Client: The target is ZapA, a bacterial cell division protein, from an unclassified Quinella. The site is mostly helical, with an adjoining loop.

Target sequence: MAAKDDKPTGELKRVEVEIFGEVYRLRTEDPDGLAKLVHMVDSTMKQISQSTRTFAGSRIAVLAALKIAEDYMQLKRDYDELLHLLDENK

Starting nanobody: QVKLEESGGGLVQAGGSLRLSCAASGSISSIFLMGWFRQAPGKEREFVADILWFAGFEYYADSVKGRFTIYRDNYKNTVYLQMNSLKPEDTAVYYCNALGFSGLQQYWGQGTQVTVSS

The predicted pose of the binder on its target:
């Protein structure tokens, strides 16, 4: 019998999340993980929004995405540097 | 504590040019956005231009696009606003604004007056 990936044992759960004043009803196998992602996006958008009232909502979303992407890239650089240092010191 | 120091304002005739500068100093760890807002008497403060620090992307209000140029000096944490083809409508107090990367803390300068005479 050919091997195939089994569906996770967790079921899809209905969750309601609020991102920058808009409510979304979603299904996920990982509500806690989704909640962390939602919090990150929502808090970033709110902080950027408080810095200016003249930005359109679409610009705030793009700026939040760029901020989160830059945070990821910095973490990736730090992670790669740590791995390099550990490899050199073993 | 972060301080923003503006300079370059003044009086100029319509069609003329001015260059504003704003330097960030103090405990800002890095800059996410830095740029300029302005406020004319009796009006709400409005966005003029900013620069996304790590990528150098410039963004302008429609009213100044093509006339104003924002640019940065990463090593000095300084932003400049080159204002060309000035109009009386550009008369305002210009405020430097910075949004710090860590915690997205917002900072404002004291403002510099730009007056454009017809």
């Amino acid at each position: 019998m050919a091997a195939k990936d089994d569906k996770p044992t967790g079921e899809l759960k209905r969750v309601e999340v609020e991102i920058f004043g808009e409510v979304y009803r979603l299904r996920t196998e990982d509500p806690d993980g989704l909640a962390k992602l939602v919090h990150m996006v929502d808090s970033t958008m709110k902080q950027i929004s408080q810095s200016t009232r003249t930005f359109a909502g679409s610009r705030i979303a793009v700026l939040a995405a760029l901020k989160i992407a830059e945070d990821y890239m910095q973490l990736k650089r730090d992670y790669d540097e740590l791995l390099h240092l550990l490899d050199e010191n073993k | 504590q972060v301080k923003l120091e503006e300079s370059g304002g003044g009086l100029v005739q319509a069609g003329g040019s001015l260059r504003l500068s704003c330097a960030a100093s103090g405990s800002i760890s890095s800059i996410f956005l830095m740029g300029w807002f302005r406020q004319a008497p009796g009006k709400e403060r409005e966005f003029v231009a900013d620069i996304l620090w790590f990528a150098g992307f410039e963004y302008y209000a429609d009213s100044v696009k093509g006339r104003f140029t924002i640019y940065r000096d990463n090593y000095k944490n300084t932003v400049y606003l080159q204002m060309n083809s000035l109009k009386p409508e550009d008369t305002a107090v210009y405020y430097c604004n910075a949004l710090g990367f860590s915690g997205l803390q917002q900072y404002w300068g004291q403002g510099t007056q730009v007056t454009v005479s017809s």

Consultant: Every structure and outcome here is computed, and none is measured. Numbering runs sequentially along each chain, without an antibody scheme. Changes are always in the binder, and the residues they touch are the target's.

Client: The first design changes phenylalanine 32 to tryptophan in CDR1, leucine 52 to methionine in CDR2, and phenylalanine 101 to leucine and leucine 104 to glutamate in CDR3. Phe32 touches Ile48 and Lys67; Leu52 grazes Leu66; Phe101 meets Lys67, Glu70 and Asp71; Leu104 meets Thr44, Gln47 and Lys67. Would this hurt how the binder sticks?

Consultant: Yes, it's predicted to hurt. No reliable pose emerges, and no single change can be blamed. The starting design remains the current lead.

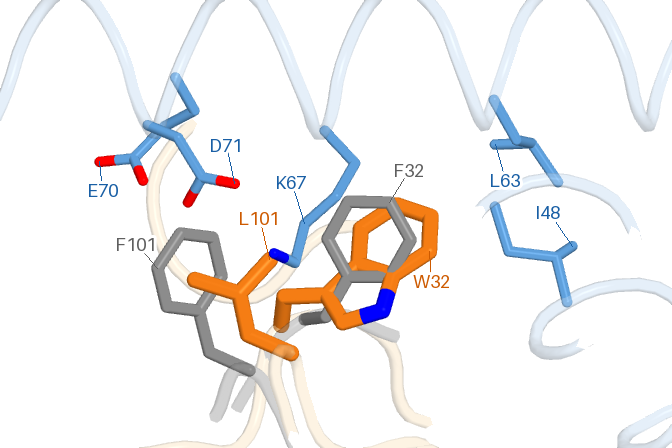
Phenylalanine 32 to tryptophan and phenylalanine 101 to leucine, laid onto the earlier pose, with old side chains gray, new ones orange, and target residues including Ile48 and Lys67 blue. The close-ups each come from a single predicted structure, whose polar contacts are dashed; only those that persist from model to model count as bonds in the text.

Client: Binder Leu33, in CDR1, rests against Leu63. Does changing leucine 33 to glutamate impair binding?

Consultant: Yes, predicted binding is badly impaired, and the pose becomes uncertain. A charge is probably costly beside that hydrophobic target leucine.

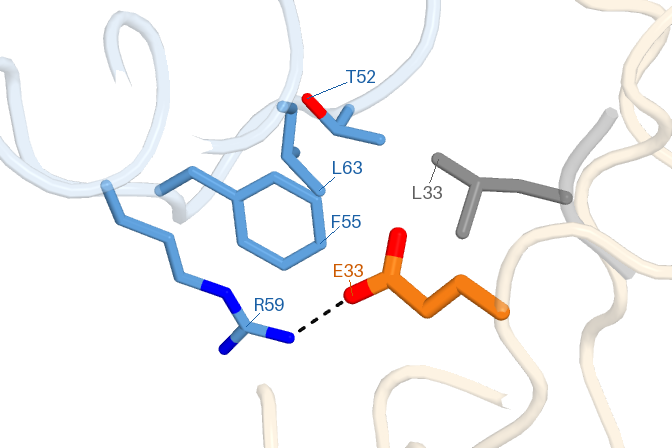
Leucine 33 to glutamate, with target Arg59 and Leu63.

Client: Binder Asp50, in CDR2, forms a salt bridge with Arg59. What consequence does aspartate 50 to tyrosine have?

Consultant: Binding is expected to weaken, with no dependable pose. Tyrosine is bulkier and neutral, so losing the charge pairing is a likely cause.

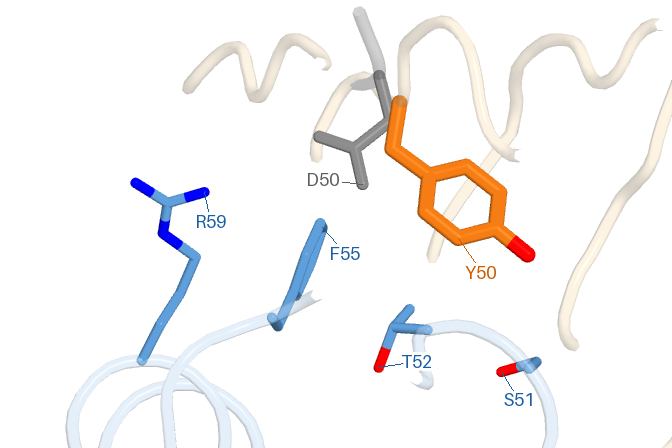
Aspartate 50 to tyrosine, with target Phe55 and Arg59.

Client: Would phenylalanine 32 to leucine, where the ring meets Ile48 and Lys67, strengthen the grip?

Consultant: Yes, it strengthens predicted binding, and this becomes the current lead. The pose shifts: Leu32 lies against Leu63 and Leu66, binder Tyr59 gains Ala56, and Leu104 gains Ile48. The benefit may come from that overall reseating more than from leucine itself.

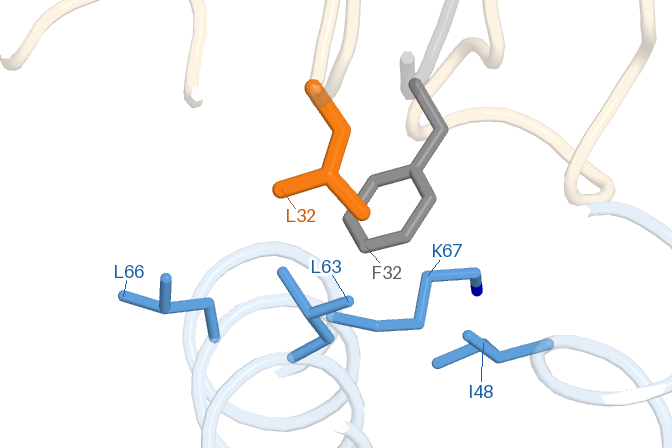
Phenylalanine 32 to leucine, with target Ile48, Leu63, Leu66 and Lys67.

Client: Next come leucine 52 to valine, phenylalanine 57 to methionine and tyrosine 59 to aspartate in CDR2, with glutamine 106 to asparagine in CDR3. Leu52 now touches Leu66; Phe57 lies against Arg59 with a backbone hydrogen bond; Tyr59 covers Thr54, Ala56 and Arg59; Gln106 meets Ser51. True or false: these strengthen binding.

Consultant: False; modelled binding gets weaker. Val52 switches to Leu63, Met57 keeps the same contacts, Asn106 only brushes Ser51, and Leu33 gains Thr52. Asp59 hydrogen-bonds to Thr54 and stays against Arg59 but loses Ala56. Smaller side chains may cover the site less well, though no change is isolated.

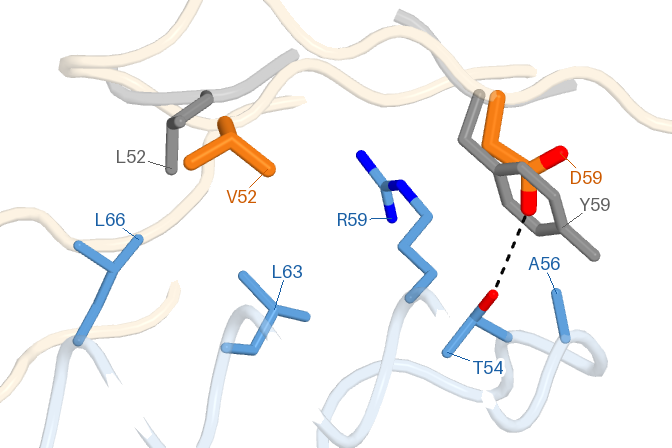
Tyrosine 59 to aspartate and leucine 52 to valine, with target Thr54, Arg59, Leu63 and Leu66.

Client: In the current lead, Phe101 touches Leu66, Lys67 and Glu70. Would phenylalanine 101 to tryptophan hurt how it sticks?

Consultant: Yes, it's predicted to hurt. Trp101 keeps those partners, but Leu32 loses Leu66 and Tyr59 loses Thr54. In this setting, the larger ring may nudge the binder away elsewhere.

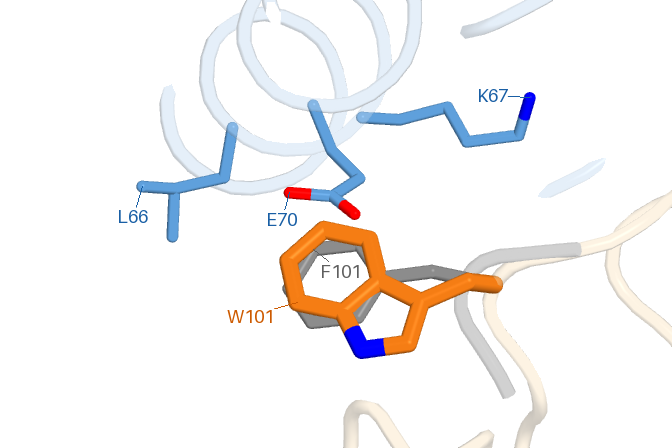
Phenylalanine 101 to tryptophan, with target Leu66, Lys67 and Glu70.

Client: Take leucine 33 to methionine, phenylalanine 57 to tyrosine, phenylalanine 101 to leucine and, in CDR3, glycine 103 to asparagine. The old residues touch Leu63, Arg59, the patch around Lys67 and, faintly, Lys67 itself, respectively. Do these impair binding?

Consultant: Yes, severely, in the prediction. The binder finds no convincing placement, so there are no contacts to explain why.

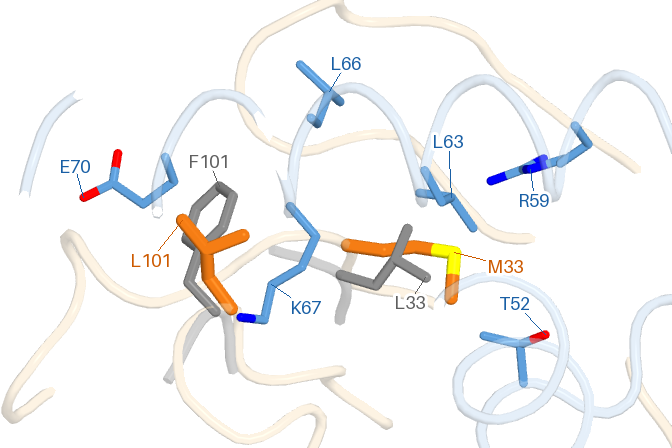
Phenylalanine 101 to leucine and leucine 33 to methionine, with target Leu63, Leu66, Lys67 and Glu70.

Client: Binder Leu99, in CDR3, sits against Ser51. What consequence does leucine 99 to isoleucine have?

Consultant: Predicted binding becomes much weaker, and the pose is unresolved. Isoleucine branches closer to the backbone, which might sit poorly among these particular neighbours, but contacts offer no explanation.

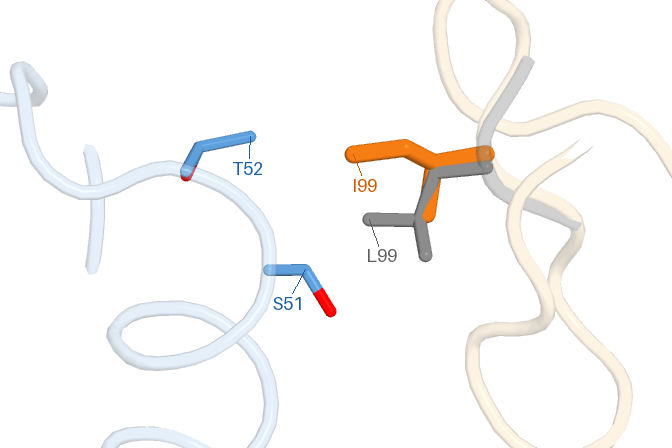
Leucine 99 to isoleucine, with target Ser51 and Thr52.

Client: Consider aspartate 50 to asparagine, leucine 99 to serine, phenylalanine 101 to arginine and glycine 103 to alanine. These positions hold the Arg59 salt bridge, touch Ser51, cover Leu66, Lys67 and Glu70, and skim Lys67, respectively. Would this strengthen the grip?

Consultant: No, the computed grip is far weaker, without a trustworthy pose. Removing a negative charge and hydrophobic surface together could account for that.

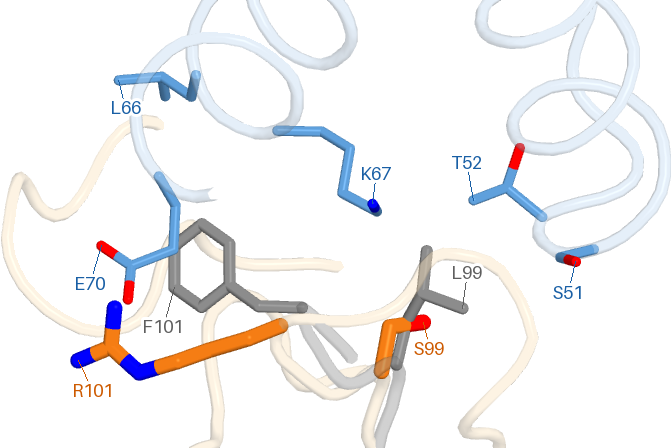
Phenylalanine 101 to arginine and leucine 99 to serine, laid onto the earlier pose, with target Ser51, Lys67 and Glu70.

Client: Now leucine 33 to alanine, tyrosine 59 to tryptophan, glycine 103 to serine and leucine 104 to valine. Leu33 touches Leu63, Tyr59 spans Thr54, Ala56 and Arg59, Gly103 skims Lys67, and Leu104 meets Gln47, Ile48 and Lys67. True or false: these strengthen binding.

Consultant: False; binding is predicted to get much weaker, and the placement is doubtful. Shortening both leucines may leave gaps, though the other changes could matter too.

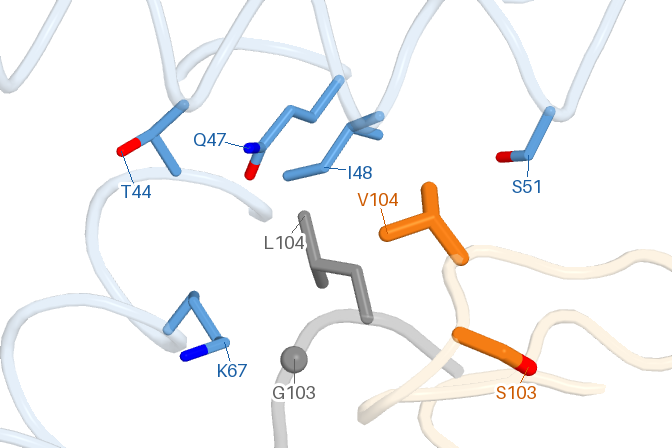
Leucine 104 to valine and glycine 103 to serine, with target Gln47, Ile48 and Lys67.

Client: Would leucine 33 to methionine, leucine 99 to isoleucine, glycine 103 to aspartate and leucine 104 to alanine hurt? The originals meet Leu63, Ser51, the edge of Lys67, and Gln47, Ile48 and Lys67, respectively.

Consultant: Yes, they're predicted to hurt greatly, leaving no clear pose. Ile99 is already unfavorable alone in this lead, and alanine probably cannot match Leu104's reach.

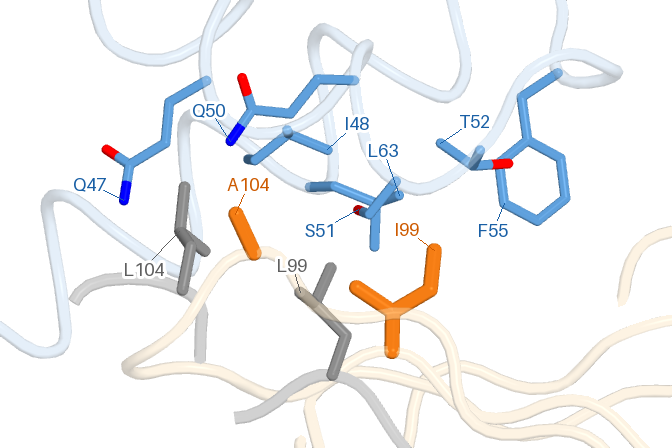
Leucine 104 to alanine and leucine 99 to isoleucine, with target Gln47, Ile48 and Ser51.

Client: Gln106 lies against Ser51. Does glutamine 106 to asparagine alone impair binding?

Consultant: Yes, modelled binding is impaired. Asn106 hydrogen-bonds to Ser51, and Phe101 gains a backbone hydrogen bond to Lys67. However, Leu32 loses Leu66, and Tyr59 loses Thr54 and Ala56, which seems to outweigh the new bonds.

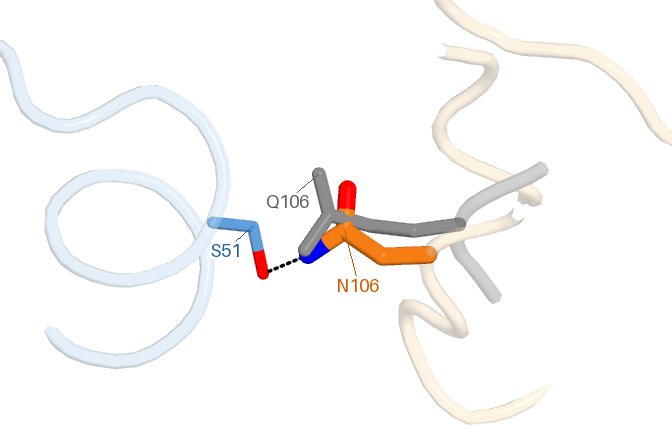
Glutamine 106 to asparagine, with target Ser51.

Client: Phe57 leans on Arg59 and makes a backbone hydrogen bond to it. What consequence does phenylalanine 57 to tryptophan have?

Consultant: Predicted binding becomes stronger, making this the current lead, with Leu32 retained. Trp57 gives up the hydrogen bond but touches both Arg59 and Val62. Phe101 gains a backbone hydrogen bond to Lys67, while Leu32 slips from Leu66. The broader ring plausibly helps by reaching the hydrophobic valine.

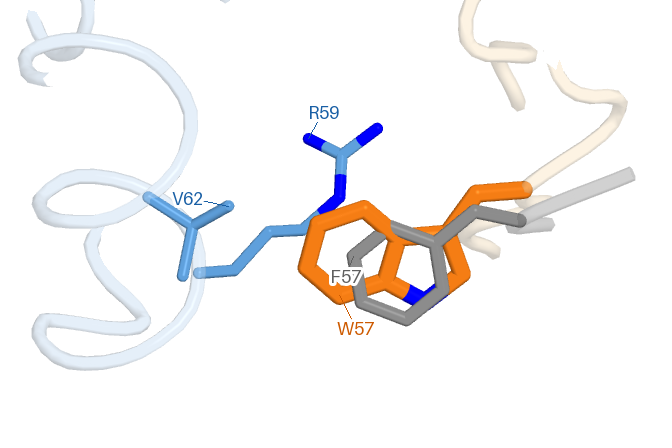
Phenylalanine 57 to tryptophan, with target Arg59 and Val62.

Client: Gly103 scarcely reaches Lys67. Would glycine 103 to aspartate strengthen the grip?

Consultant: No, it's expected to weaken the grip greatly. Asp103 merely grazes Gln47, forming no salt bridge with Lys67. Leu104 and Asn-free position 106, still glutamine, gain hydrogen bonds to Ser51, and Leu32 settles on Leu63. But Trp57 loses Arg59, and in the binder's framework Phe37 loses Thr52 and Arg45 loses its backbone bond to Arg53. The loop may need glycine's flexibility or small size.

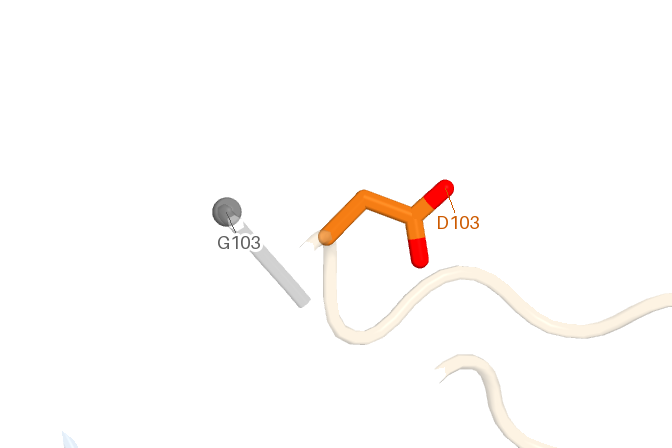
Glycine 103 to aspartate, with no target residue close enough to draw.

Client: Take phenylalanine 54 to isoleucine in CDR2, tyrosine 59 to lysine, leucine 99 to methionine and phenylalanine 101 to tyrosine. Phe54 touches Leu66; Tyr59 covers Thr54, Ala56 and Arg59; Leu99 meets Ser51; Phe101 meets Lys67 and Glu70. True or false: these strengthen binding.

Consultant: False; computed binding gets far weaker. Ile54 has no lasting contact, Lys59 keeps only Arg59, Met99 moves to Ile48, and Tyr101 preserves the old contacts. Arg45 loses its bond to Arg53. Lost aromatic coverage and lysine beside a positive arginine are plausible causes.

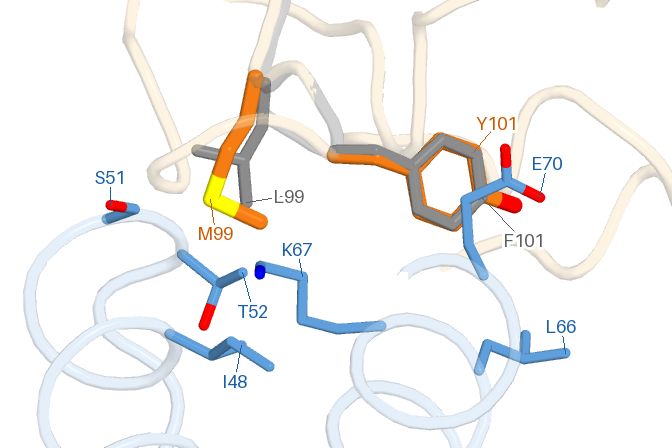
Phenylalanine 101 to tyrosine and leucine 99 to methionine, with target Ile48, Ser51, Lys67 and Glu70.

Client: Would leucine 32 to phenylalanine, leucine 99 to isoleucine, phenylalanine 101 to tryptophan and glutamine 106 to asparagine hurt? Leu32 now only brushes Leu63 and Leu66, Leu99 and Gln106 touch Ser51, and Phe101 meets Lys67 and Glu70.

Consultant: No, they should help, actually, and the prediction makes this the current lead. Phe32 rests on Leu63, Ile99 spans Ser51 and Thr52, and Trp101 keeps its predecessor's contacts. Asn106 hydrogen-bonds to Ser51's backbone and Leu104 gains a backbone bond to Ser51, while Leu52 loses Leu66. Three of these changes are unfavorable alone in an earlier lead, and the fourth reverses a gain. They may depend on each other or on Trp57; none earns individual credit.

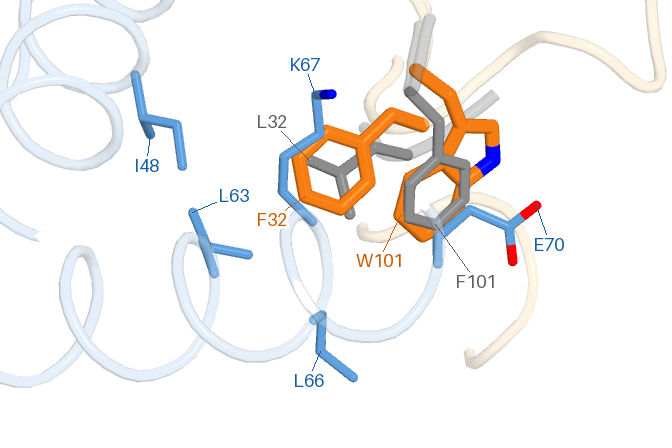
Phenylalanine 101 to tryptophan and leucine 32 to phenylalanine, with target Leu63, Lys67 and Glu70.

Client: Which design is best overall?

Consultant: That last one, carrying Trp57, Ile99, Trp101 and Asn106, with Phe32 restored. It is predicted to bind far better than the start, with moderate confidence in the interface.

Final sequence: QVKLEESGGGLVQAGGSLRLSCAASGSISSIFLMGWFRQAPGKEREFVADILWFAGWEYYADSVKGRFTIYRDNYKNTVYLQMNSLKPEDTAVYYCNAIGWSGLQNYWGQGTQVTVSS

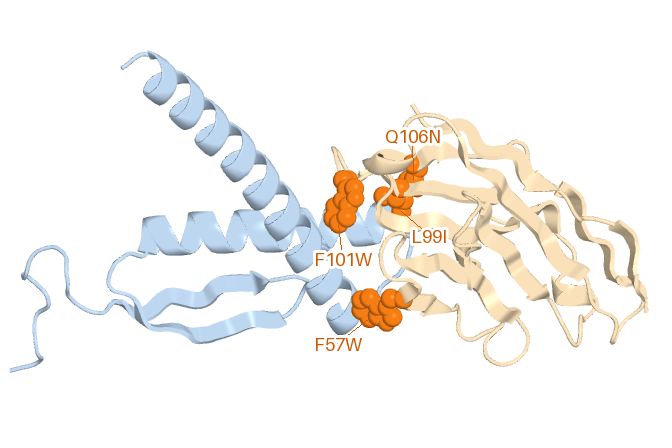
The final complex, with the target pale blue, the binder pale orange, and side chains differing from the start as orange spheres.

Client: So what does this target want?

Consultant: The predictions favor hydrophobic cover on its helical surface: binder Phe32 and Leu33 on Leu63, Phe54 on Leu66, Trp57 across Arg59, Val62 and Leu63, an aromatic at 101 over Lys67 and Glu70, and Leu104 against Gln47, Ile48 and Lys67. Target Arg59 suits a negative partner at 50. Binder Phe37, Arg45, Phe47 and Tyr59, mostly aromatics, hold the stretch from Thr52 to Ala56, while Ile99 and Asn106 meet Ser51.

They disfavor a charge at 33, losing Asp50 and replacing Gly103, and, on evidence from combined changes only, shrinking Leu104 or replacing Tyr59. Extra hydrogen bonds don't reliably repay lost packing, and the choices at 32, 99, 101 and 106 are best judged together.